# Side-chain replacements in a nanobody designed against NrdI

The nanobody covered a surface of loops and helix on NrdI, the class Ib ribonucleoside-diphosphate reductase assembly flavoprotein of Staphylococcaceae. This surface mixed nonpolar side chains with polar groups and backbone atoms available for hydrogen bonding. All structures and outcomes described here came from computation, not from measurement.

Target sequence: MNTGGIIEDVKSSNTKVKDNLSLVYYSRTGKTERFIEKVTEVFDIPTSSINEYQSGKYILITPTYNFGEVPVEINEFLVNHNENMVAVMSAGNKNWGQNFAKSGETLSKKYNVDLIGKIEMMGTQSDIEKLVNYIKQME

Starting nanobody (VHH, 116 residues): EVQLQASGGGLVQAGGSLRLSCAASRSVSDFLRSGWYRQAPGKQRELVASILKLGYTYYPDSVKGRFAISRDNAENTVYLQMNSLKPEDTAVYYCNTEEGLSETFWGQGTQVTVSS

Backbone model:
């Protein structure tokens, strides 16, 4: 026994939760949310919107608005949460040419994080694979 | 755990060059981020270079164009090439790394002294 119940509980409470990775996203029109859904159909990872985020390391999935701009909501979120952002992936429309998914470039440079890729609209299988491979290669 | 060994500091004349090395006990290709920081007496530690898992690099304006970070996966080493050194670059230089999602590891410092 028997001190084991008490002592073992104390030791088990030392497990680090901060090592978990999540996807954090913002979606105004639902396209970015659709990409998140596609990822979770094939890869088991926690997800939350910027409004639901609590803590922990995360990869940011963000749309691009207004000729390549980072959404205001994302900029506001990152004022207090950028230290836990490990990488970014950004969505856009290729019809915007050089402004295609530019928000990810802006954030990657500003916060010194990897840009995993640029997602066209709701994302392709190739976009999903880039994200999944990046996560798997961390270990 | 990751063990980091920083070396390559020394005394150098202004305008000279030094190359710092940060040898790691684990593969540097797996690090989310590796960086070099410096701290002069009475000042806060400041980032002078970083390199990310996908190879993106960052430098503050004070060293941009003079310093270059790189890594050698075969040697498990991250380098800082420092050129056109100025007396203002005098500091203890530290390397660090973020391994996966666990935590940040720091090497011991190496002194760089730039004389005029």
């Amino acid at each position: 026994m028997n001190t084991g119940g008490i002592i073992e509980d104390v030791k088990s409470s030392n497990t680090k939760v901060k090592d978990n990775l999540s996807l954090v996203y913002y979606s105004r029109t639902g396209k970015t949310e659709r990409f998140i859904e596609k990822v979770t159909e094939v890869f088991d990872i926690p997800t939350s919107s910027i409004n639901e985020y609590q803590s922990g390391k995360y990869i940011l999935i963000t749309p691009t608005y207004n000729f390549g701009e980072v959404p205001v909501e994302i900029n506001e979120f990152l004022v207090n949460h950028n230290e836990n952002m490990v990488a970014v992936m950004s969505a856009g429309n290729k019809n915007w040419g050089q402004n295609f998914a530019k928000s990810g470039e802006t954030l990657s440079k500003k916060y010194n994080v990897d840009l995993i890729g640029k997602i066209e609209m709701m994302g392709t299988q190739s976009d999903i694979e880039k994200l999944v491979n990046y996560i798997k290669q961390m270990e | 755990e990751v063990q980091l060994q920083a070396s390559g500091g020394g005394l150098v004349q202004a305008g000279g060059s030094l190359r710092l090395s940060c040898a790691a006990s684990r593969s540097v290709s797996d690090f989310l981020r590796s960086g070099w920081y410096r701290q002069a007496p009475g000042k806060q530690r400041e980032l002078v270079a970083s390199i990310l898992k996908l190879g993106y690099t960052y430098y503050p304006d004070s060293v941009k164009g003079r310093f270059a970070i790189s890594r050698d996966n075969a040697e498990n080493t991250v380098y800082l090439q420092m050129n056109s050194l100025k007396p203002e670059d005098t500091a203890v230089y530290y390397c660090n790394t973020e391994e996966g999602l666990s935590e940040t590891f720091w090497g011991q410092g190496t002194q760089v002294t730039v004389s005029s």

Residues were numbered sequentially along each chain, without an antibody numbering scheme. Of the binder's three complementarity-determining regions (CDRs), CDR2 initially lay along the target loop from Asn112 to Leu115 and reached the helical residues Tyr134 and Gln137. CDR1 met target Val86 and Asn112, while CDR3 met target Leu21, Lys57, Val86 and Met138. Each trial was made from, and compared with, the parent sequence, meaning the best design up to that point.

## Trial 1: E98G

Binder Glu98, a CDR3 residue with no persistent target contact, was replaced by glycine. The variant ranked far lower than the parent sequence and was discarded. It could not be placed reliably on the target. Lost contacts did not explain this, although glycine may have made CDR3 too flexible to hold its shape.

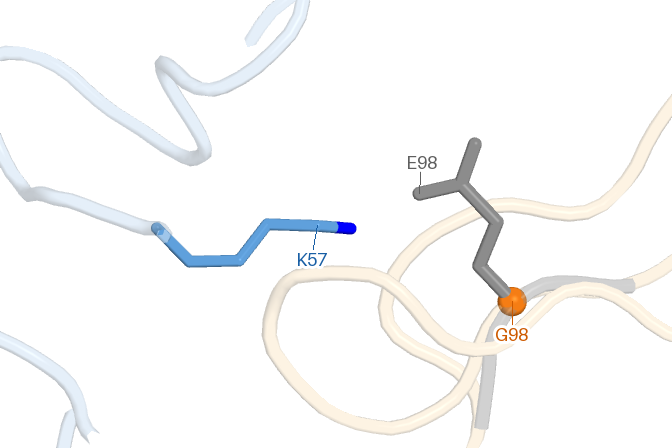
E98G overlaid on the parent pose, with the old side chain in gray, the new residue in orange and target Lys57 in blue. Throughout, dashed lines are the polar contacts of just the one model drawn; only those that persist from model to model count as bonds in the text.

## Trial 2: R33I

In CDR1, isoleucine replaced Arg33, which had formed a hydrogen bond with the backbone of target Asn112. The replacement was predicted to be severely damaging and was dropped. No dependable binding geometry emerged. A short, branched hydrocarbon has neither the reach nor the hydrogen-bond donors of arginine, which probably mattered opposite exposed backbone.

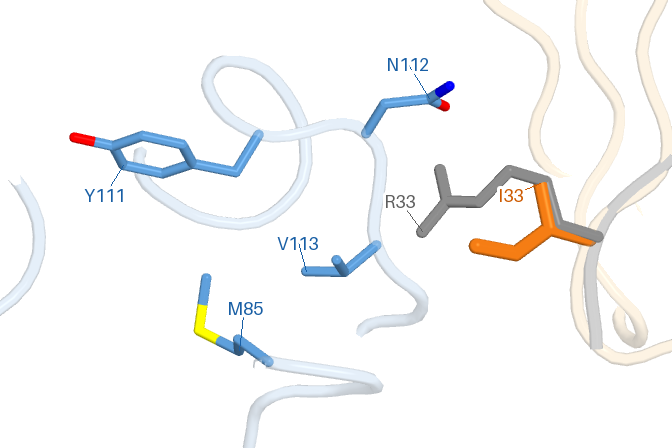
R33I overlaid on the parent pose, near target Met85, Tyr111, Asn112 and Val113.

## Trial 3: S50H

Ser50 in CDR2, another hydrogen-bond partner of target Asn112, became histidine. This design was inferior by the score, so serine stayed. The variant's position on the target was uncertain. Histidine can also form hydrogen bonds, but its ring may have been too large for the space beside that asparagine.

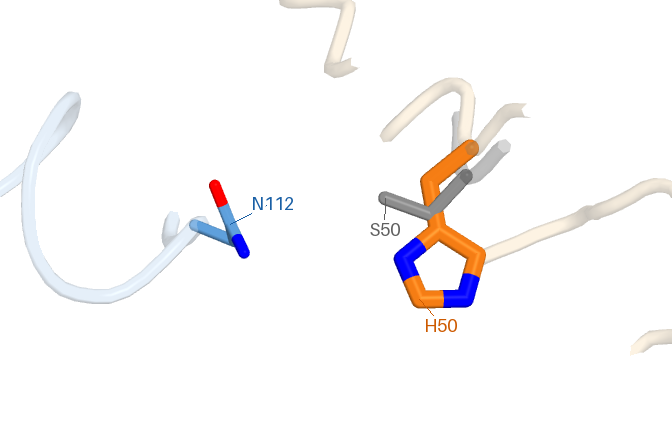
S50H beside target Asn112.

## Trial 4: E103K

Lysine reversed the charge at Glu103, a CDR3 residue that had no lasting contact with the target. The replacement was predicted to be harmless but offered no gain, and the parent sequence was retained. Lysine also failed to engage the target, suggesting that charge here had little bearing on the interface.

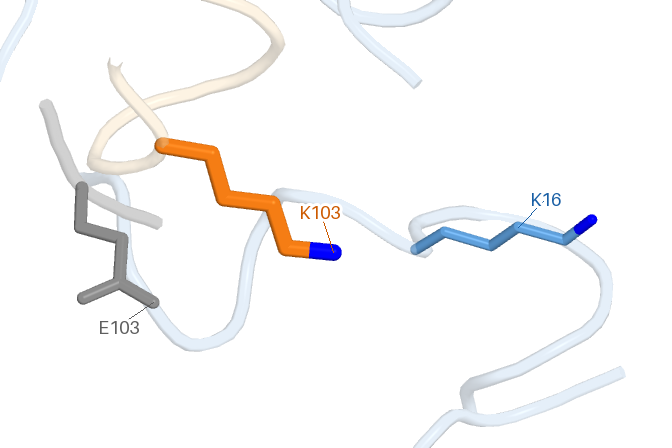
E103K shown with target Lys16.

## Trial 5: S102T

The neighbouring binder residue, Ser102, likewise lacked a regular target partner and was changed to threonine. The variant ranked about level with the parent sequence and was not adopted. Thr102 established no consistent contact, presumably because an added methyl group scarcely extends the side chain's reach.

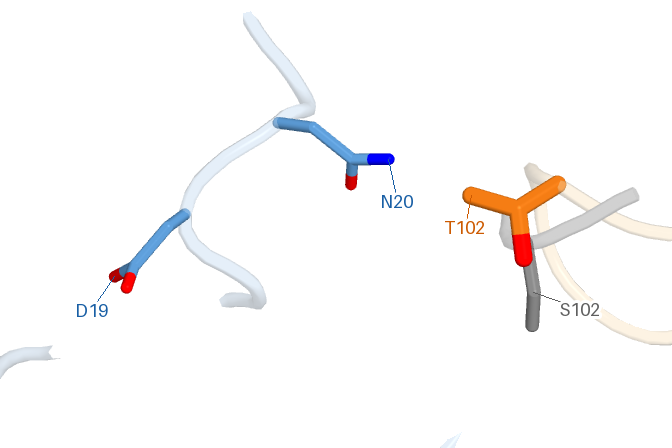
S102T shown with target Asp19 and Asn20.

## Trial 6: L52T and L101F

Threonine replaced Leu52 in CDR2, which had rested against target Asn112, Val113 and Asp114. At the same time, phenylalanine replaced Leu101 in CDR3, which had touched target Leu21, Lys57, Val86 and Met138. The pair ranked higher, and this variant became the parent sequence.

Thr52 stayed against target Val113 and formed a hydrogen bond with Asp114, while Phe101 lay on target Leu21, Val86 and Met138. Binder Leu32 also reached target Met138, although the hydrogen bonds from binder Ser50 to target Asn112 and from binder Lys53 to the target Gln137 backbone disappeared. A hydroxyl suits a nearby carboxylate, and an aromatic ring suits a nonpolar patch, but this trial could not separate their contributions.

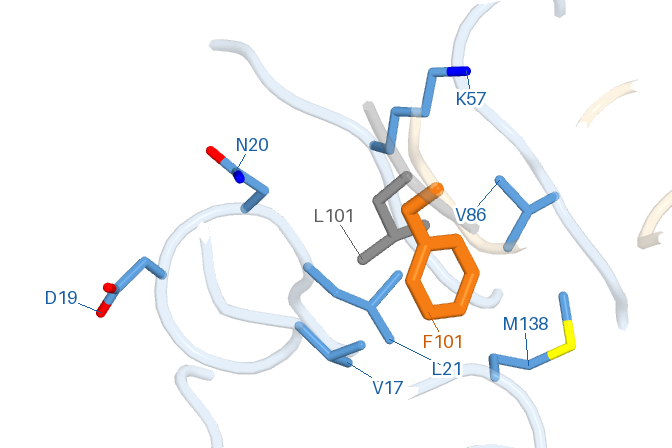
L101F among target Val17, Asp19, Asn20, Leu21, Lys57, Val86 and Met138.

## Trial 7: R33L and Y58Q

Binder Arg33, hydrogen-bonded to the backbone of target Asn112, became leucine, and binder Tyr58, which leaned on the same asparagine from CDR2, became glutamine. Together they were predicted to be very harmful, and neither was kept. The modelled complex was too uncertain for contacts to be assigned. Loss of the arginine may have sufficed, as in trial 2, so the effect of Y58Q remained unknown.

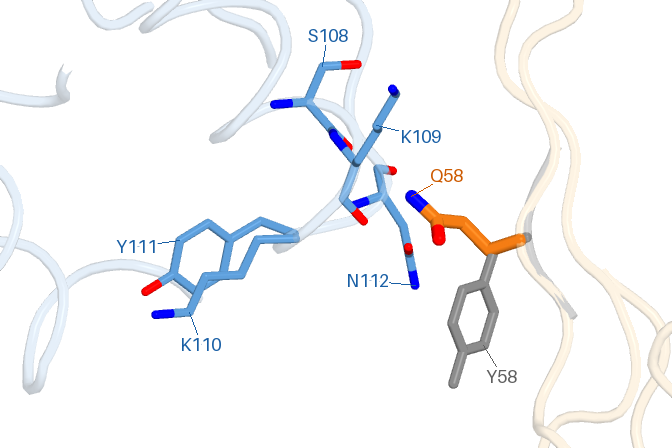
Y58Q overlaid on the parent pose, beside target Ser108 through Asn112.

## Trial 8: Y56Q

Tyr56 in CDR2 had lain across target Asp114 and Leu115 and was replaced by glutamine. The design ranked worse, leaving the parent sequence unchanged. Gln56 instead touched target Ser108 and hydrogen-bonded to its side chain and backbone, while the backbone of binder Lys53 gained a hydrogen bond to target Asp114. These bonds apparently did not make up for the broad contact of the ring, perhaps because polar groups must give up bonds to water when they pair.

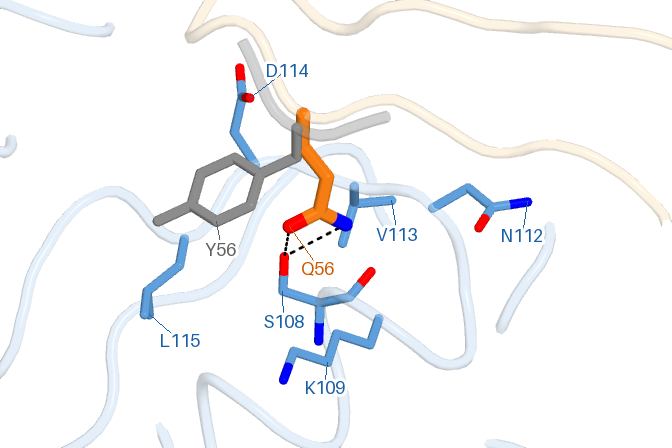
Y56Q with target Ser108, Lys109 and Asn112 through Leu115.

## Trial 9: L32Y and R33M

In CDR1, tyrosine replaced Leu32, which had contacted target Val86 and Met138, and methionine replaced Arg33, the partner of the target Asn112 backbone. The variant was greatly inferior by the score and was set aside. No trustworthy arrangement of the two proteins was found. Methionine is long and flexible but cannot donate arginine's hydrogen bond, and tyrosine may have crowded its nonpolar neighbours. Either replacement could have been responsible.

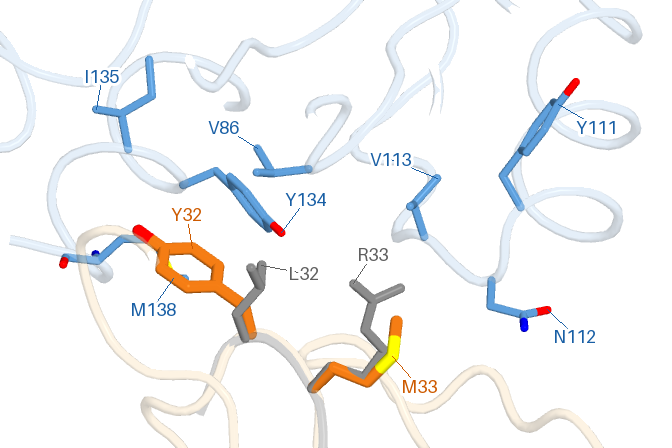
L32Y and R33M overlaid on the parent pose, with target residues including Val86, Asn112, Tyr134 and Met138.

## Trial 10: L54T

Threonine replaced Leu54 in CDR2, whose side chain had sat against target Asp114 and Tyr134 while its backbone hydrogen-bonded to that aspartate. The result ranked far worse, and leucine was retained. The binder no longer had a well-defined placement. The shorter, more polar threonine probably covered the target tyrosine poorly, and its branch next to the main chain may have disturbed the backbone hydrogen bond.

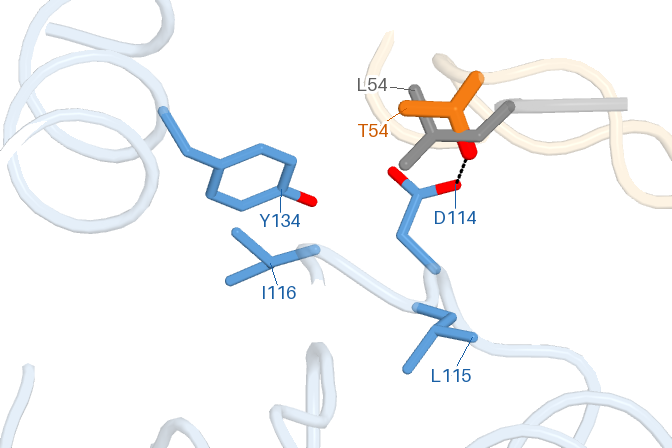
L54T beside target Asp114, Leu115, Ile116 and Tyr134.

## Trial 11: S102F

Ser102 in CDR3, still without a stable target contact, was changed to phenylalanine. This replacement was predicted to be advantageous and entered the parent sequence. Phe102 lay against target Asp19, Asn20, Leu21 and Lys57, and the adjacent binder residue Phe101 gained contact with target Tyr134 and Ile135. The large ring seemed to bridge a gap that neither serine nor threonine could span, and it may also have settled its neighbour against the target helix.

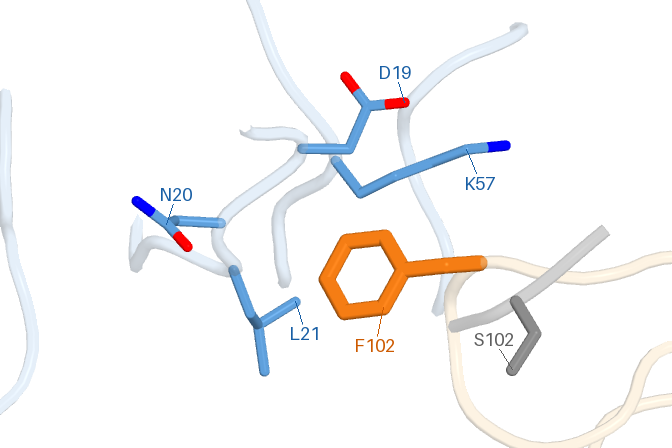
S102F with target Asp19, Asn20, Leu21 and Lys57.

## Trial 12: S50I and L54I

Isoleucine was introduced at two CDR2 positions: Ser50, which by then only grazed target Asn112, and Leu54, which contacted target Asp114 and Tyr134. The combination was predicted to be highly damaging and was rejected. Its binding geometry could not be established. Extra bulk at position 50 would fit the histidine result, and branching near the backbone at position 54 would fit the threonine result, but neither explanation was isolated here.

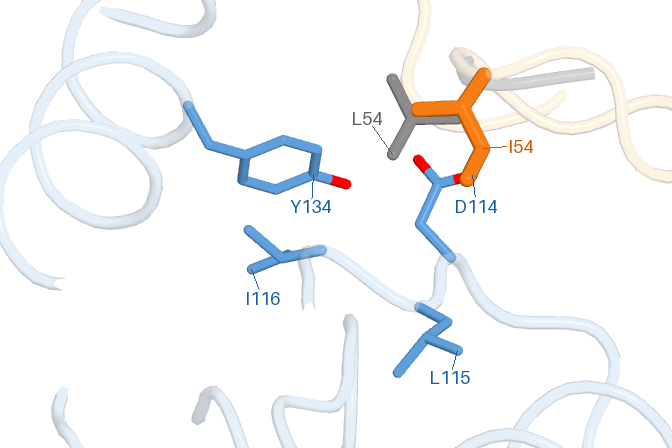
L54I overlaid on the parent pose, beside target Asp114, Leu115, Ile116 and Tyr134.

## Trial 13: F101L

Binder Phe101, then touching target Leu21, Val86, Tyr134, Ile135 and Met138, was returned to leucine. The reversion ranked far lower, so phenylalanine remained.

Leu101 contacted target Leu21, Lys57 and Met138 but missed Val86, Tyr134 and Ile135. Binder Leu32 and Lys53 also lost contact with target Met138, as did binder Phe102 with target Leu21. The ring therefore appeared both to fill the nonpolar patch and to support the contacts around it. This suggested that L101F had contributed in trial 6, although the surrounding sequence had since changed.

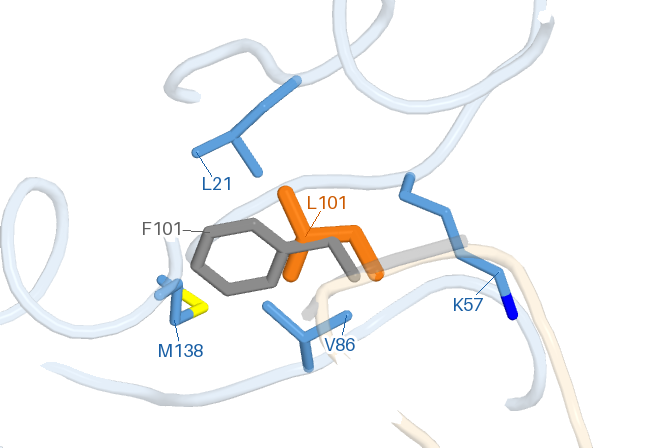
F101L with the parent binder overlaid on the new pose, near target Leu21, Lys57, Val86 and Met138.

## Trial 14: D30S

Serine replaced Asp30, a CDR1 residue that had just brushed target Met138. The variant was superior by the score and became the parent sequence. Ser30 made only marginal contact with target Gln137 and Met138, so the contacts did not readily explain the gain. One possibility was that a small neutral residue fitted better than a carboxylate near the target's acidic C-terminal residue, Glu139.

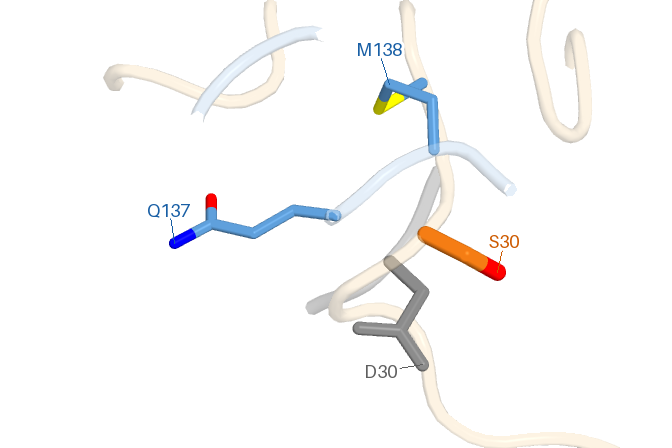
D30S beside target Gln137 and Met138.

## Trial 15: S29R

Ser29 in CDR1, which had no sustained contact with the target, became arginine. The replacement was predicted to be helpful and was kept. Arg29 itself found no regular target partner, but binder Ser30 now rested on target Met138, and binder Lys53 gained a hydrogen bond to target Gln137. The benefit was probably indirect, through a shift in CDR1 or longer-range attraction to acidic target residues.

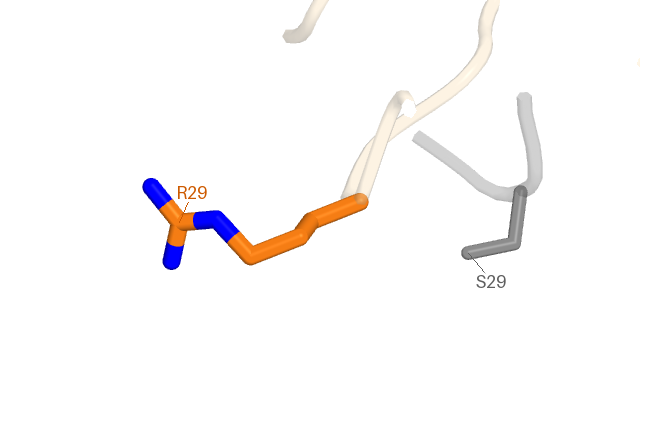
S29R with the parent binder overlaid on the new pose and no target residue near enough to be drawn.

## The resulting design

The best design overall came from trial 15 and carried S29R, D30S, L52T, L101F and S102F. It ranked far higher than the starting nanobody, and its interface was predicted with confidence.

Final sequence: EVQLQASGGGLVQAGGSLRLSCAASRSVRSFLRSGWYRQAPGKQRELVASITKLGYTYYPDSVKGRFAISRDNAENTVYLQMNSLKPEDTAVYYCNTEEGFFETFWGQGTQVTVSS

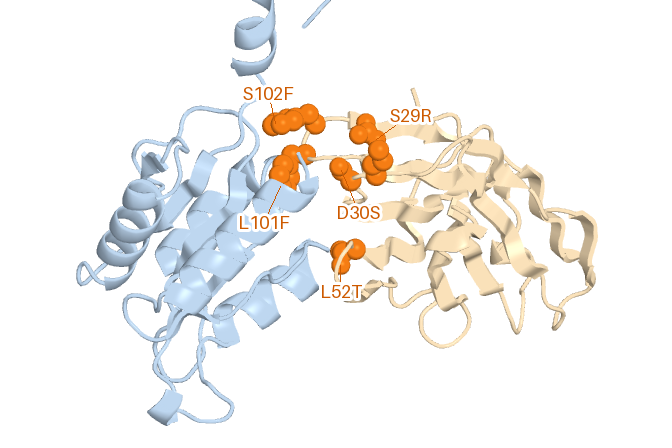
The whole final complex, with the target in pale blue, the binder in pale orange and the side chains that differ from the start as orange spheres.

## What the predictions favored against NrdI

In CDR3, the predictions favored adjacent aromatic rings. Phe101 covered the largely nonpolar patch of target Leu21, Val86, Tyr134, Ile135 and Met138, where leucine served much less well. Phe102 extended the interface onto target Asp19, Asn20 and Lys57, which the small polar residues at that position did not engage.

Along the target loop from Asn112 to Leu115, the preferred binder combined hydrogen bonds with close side-chain contact. Binder Arg33 bonded to the target Asn112 backbone, and binder Thr52 and the Leu54 backbone bonded to target Asp114. Leucine was favored at binder position 54 and an aromatic ring at position 56. Binder Leu32, Thr52 and Tyr58 all touched the target, but none was tested alone. At the CDR1 edge, the predictions preferred arginine at position 29 and a small neutral serine at position 30, which in the final model hydrogen-bonded to the backbone of target Met138.

The predictions argued against removing the binder's Arg33, enlarging Ser50, placing a β-branched residue at position 54, trading the Tyr56 ring for glutamine, shrinking Phe101 or introducing glycine at position 98.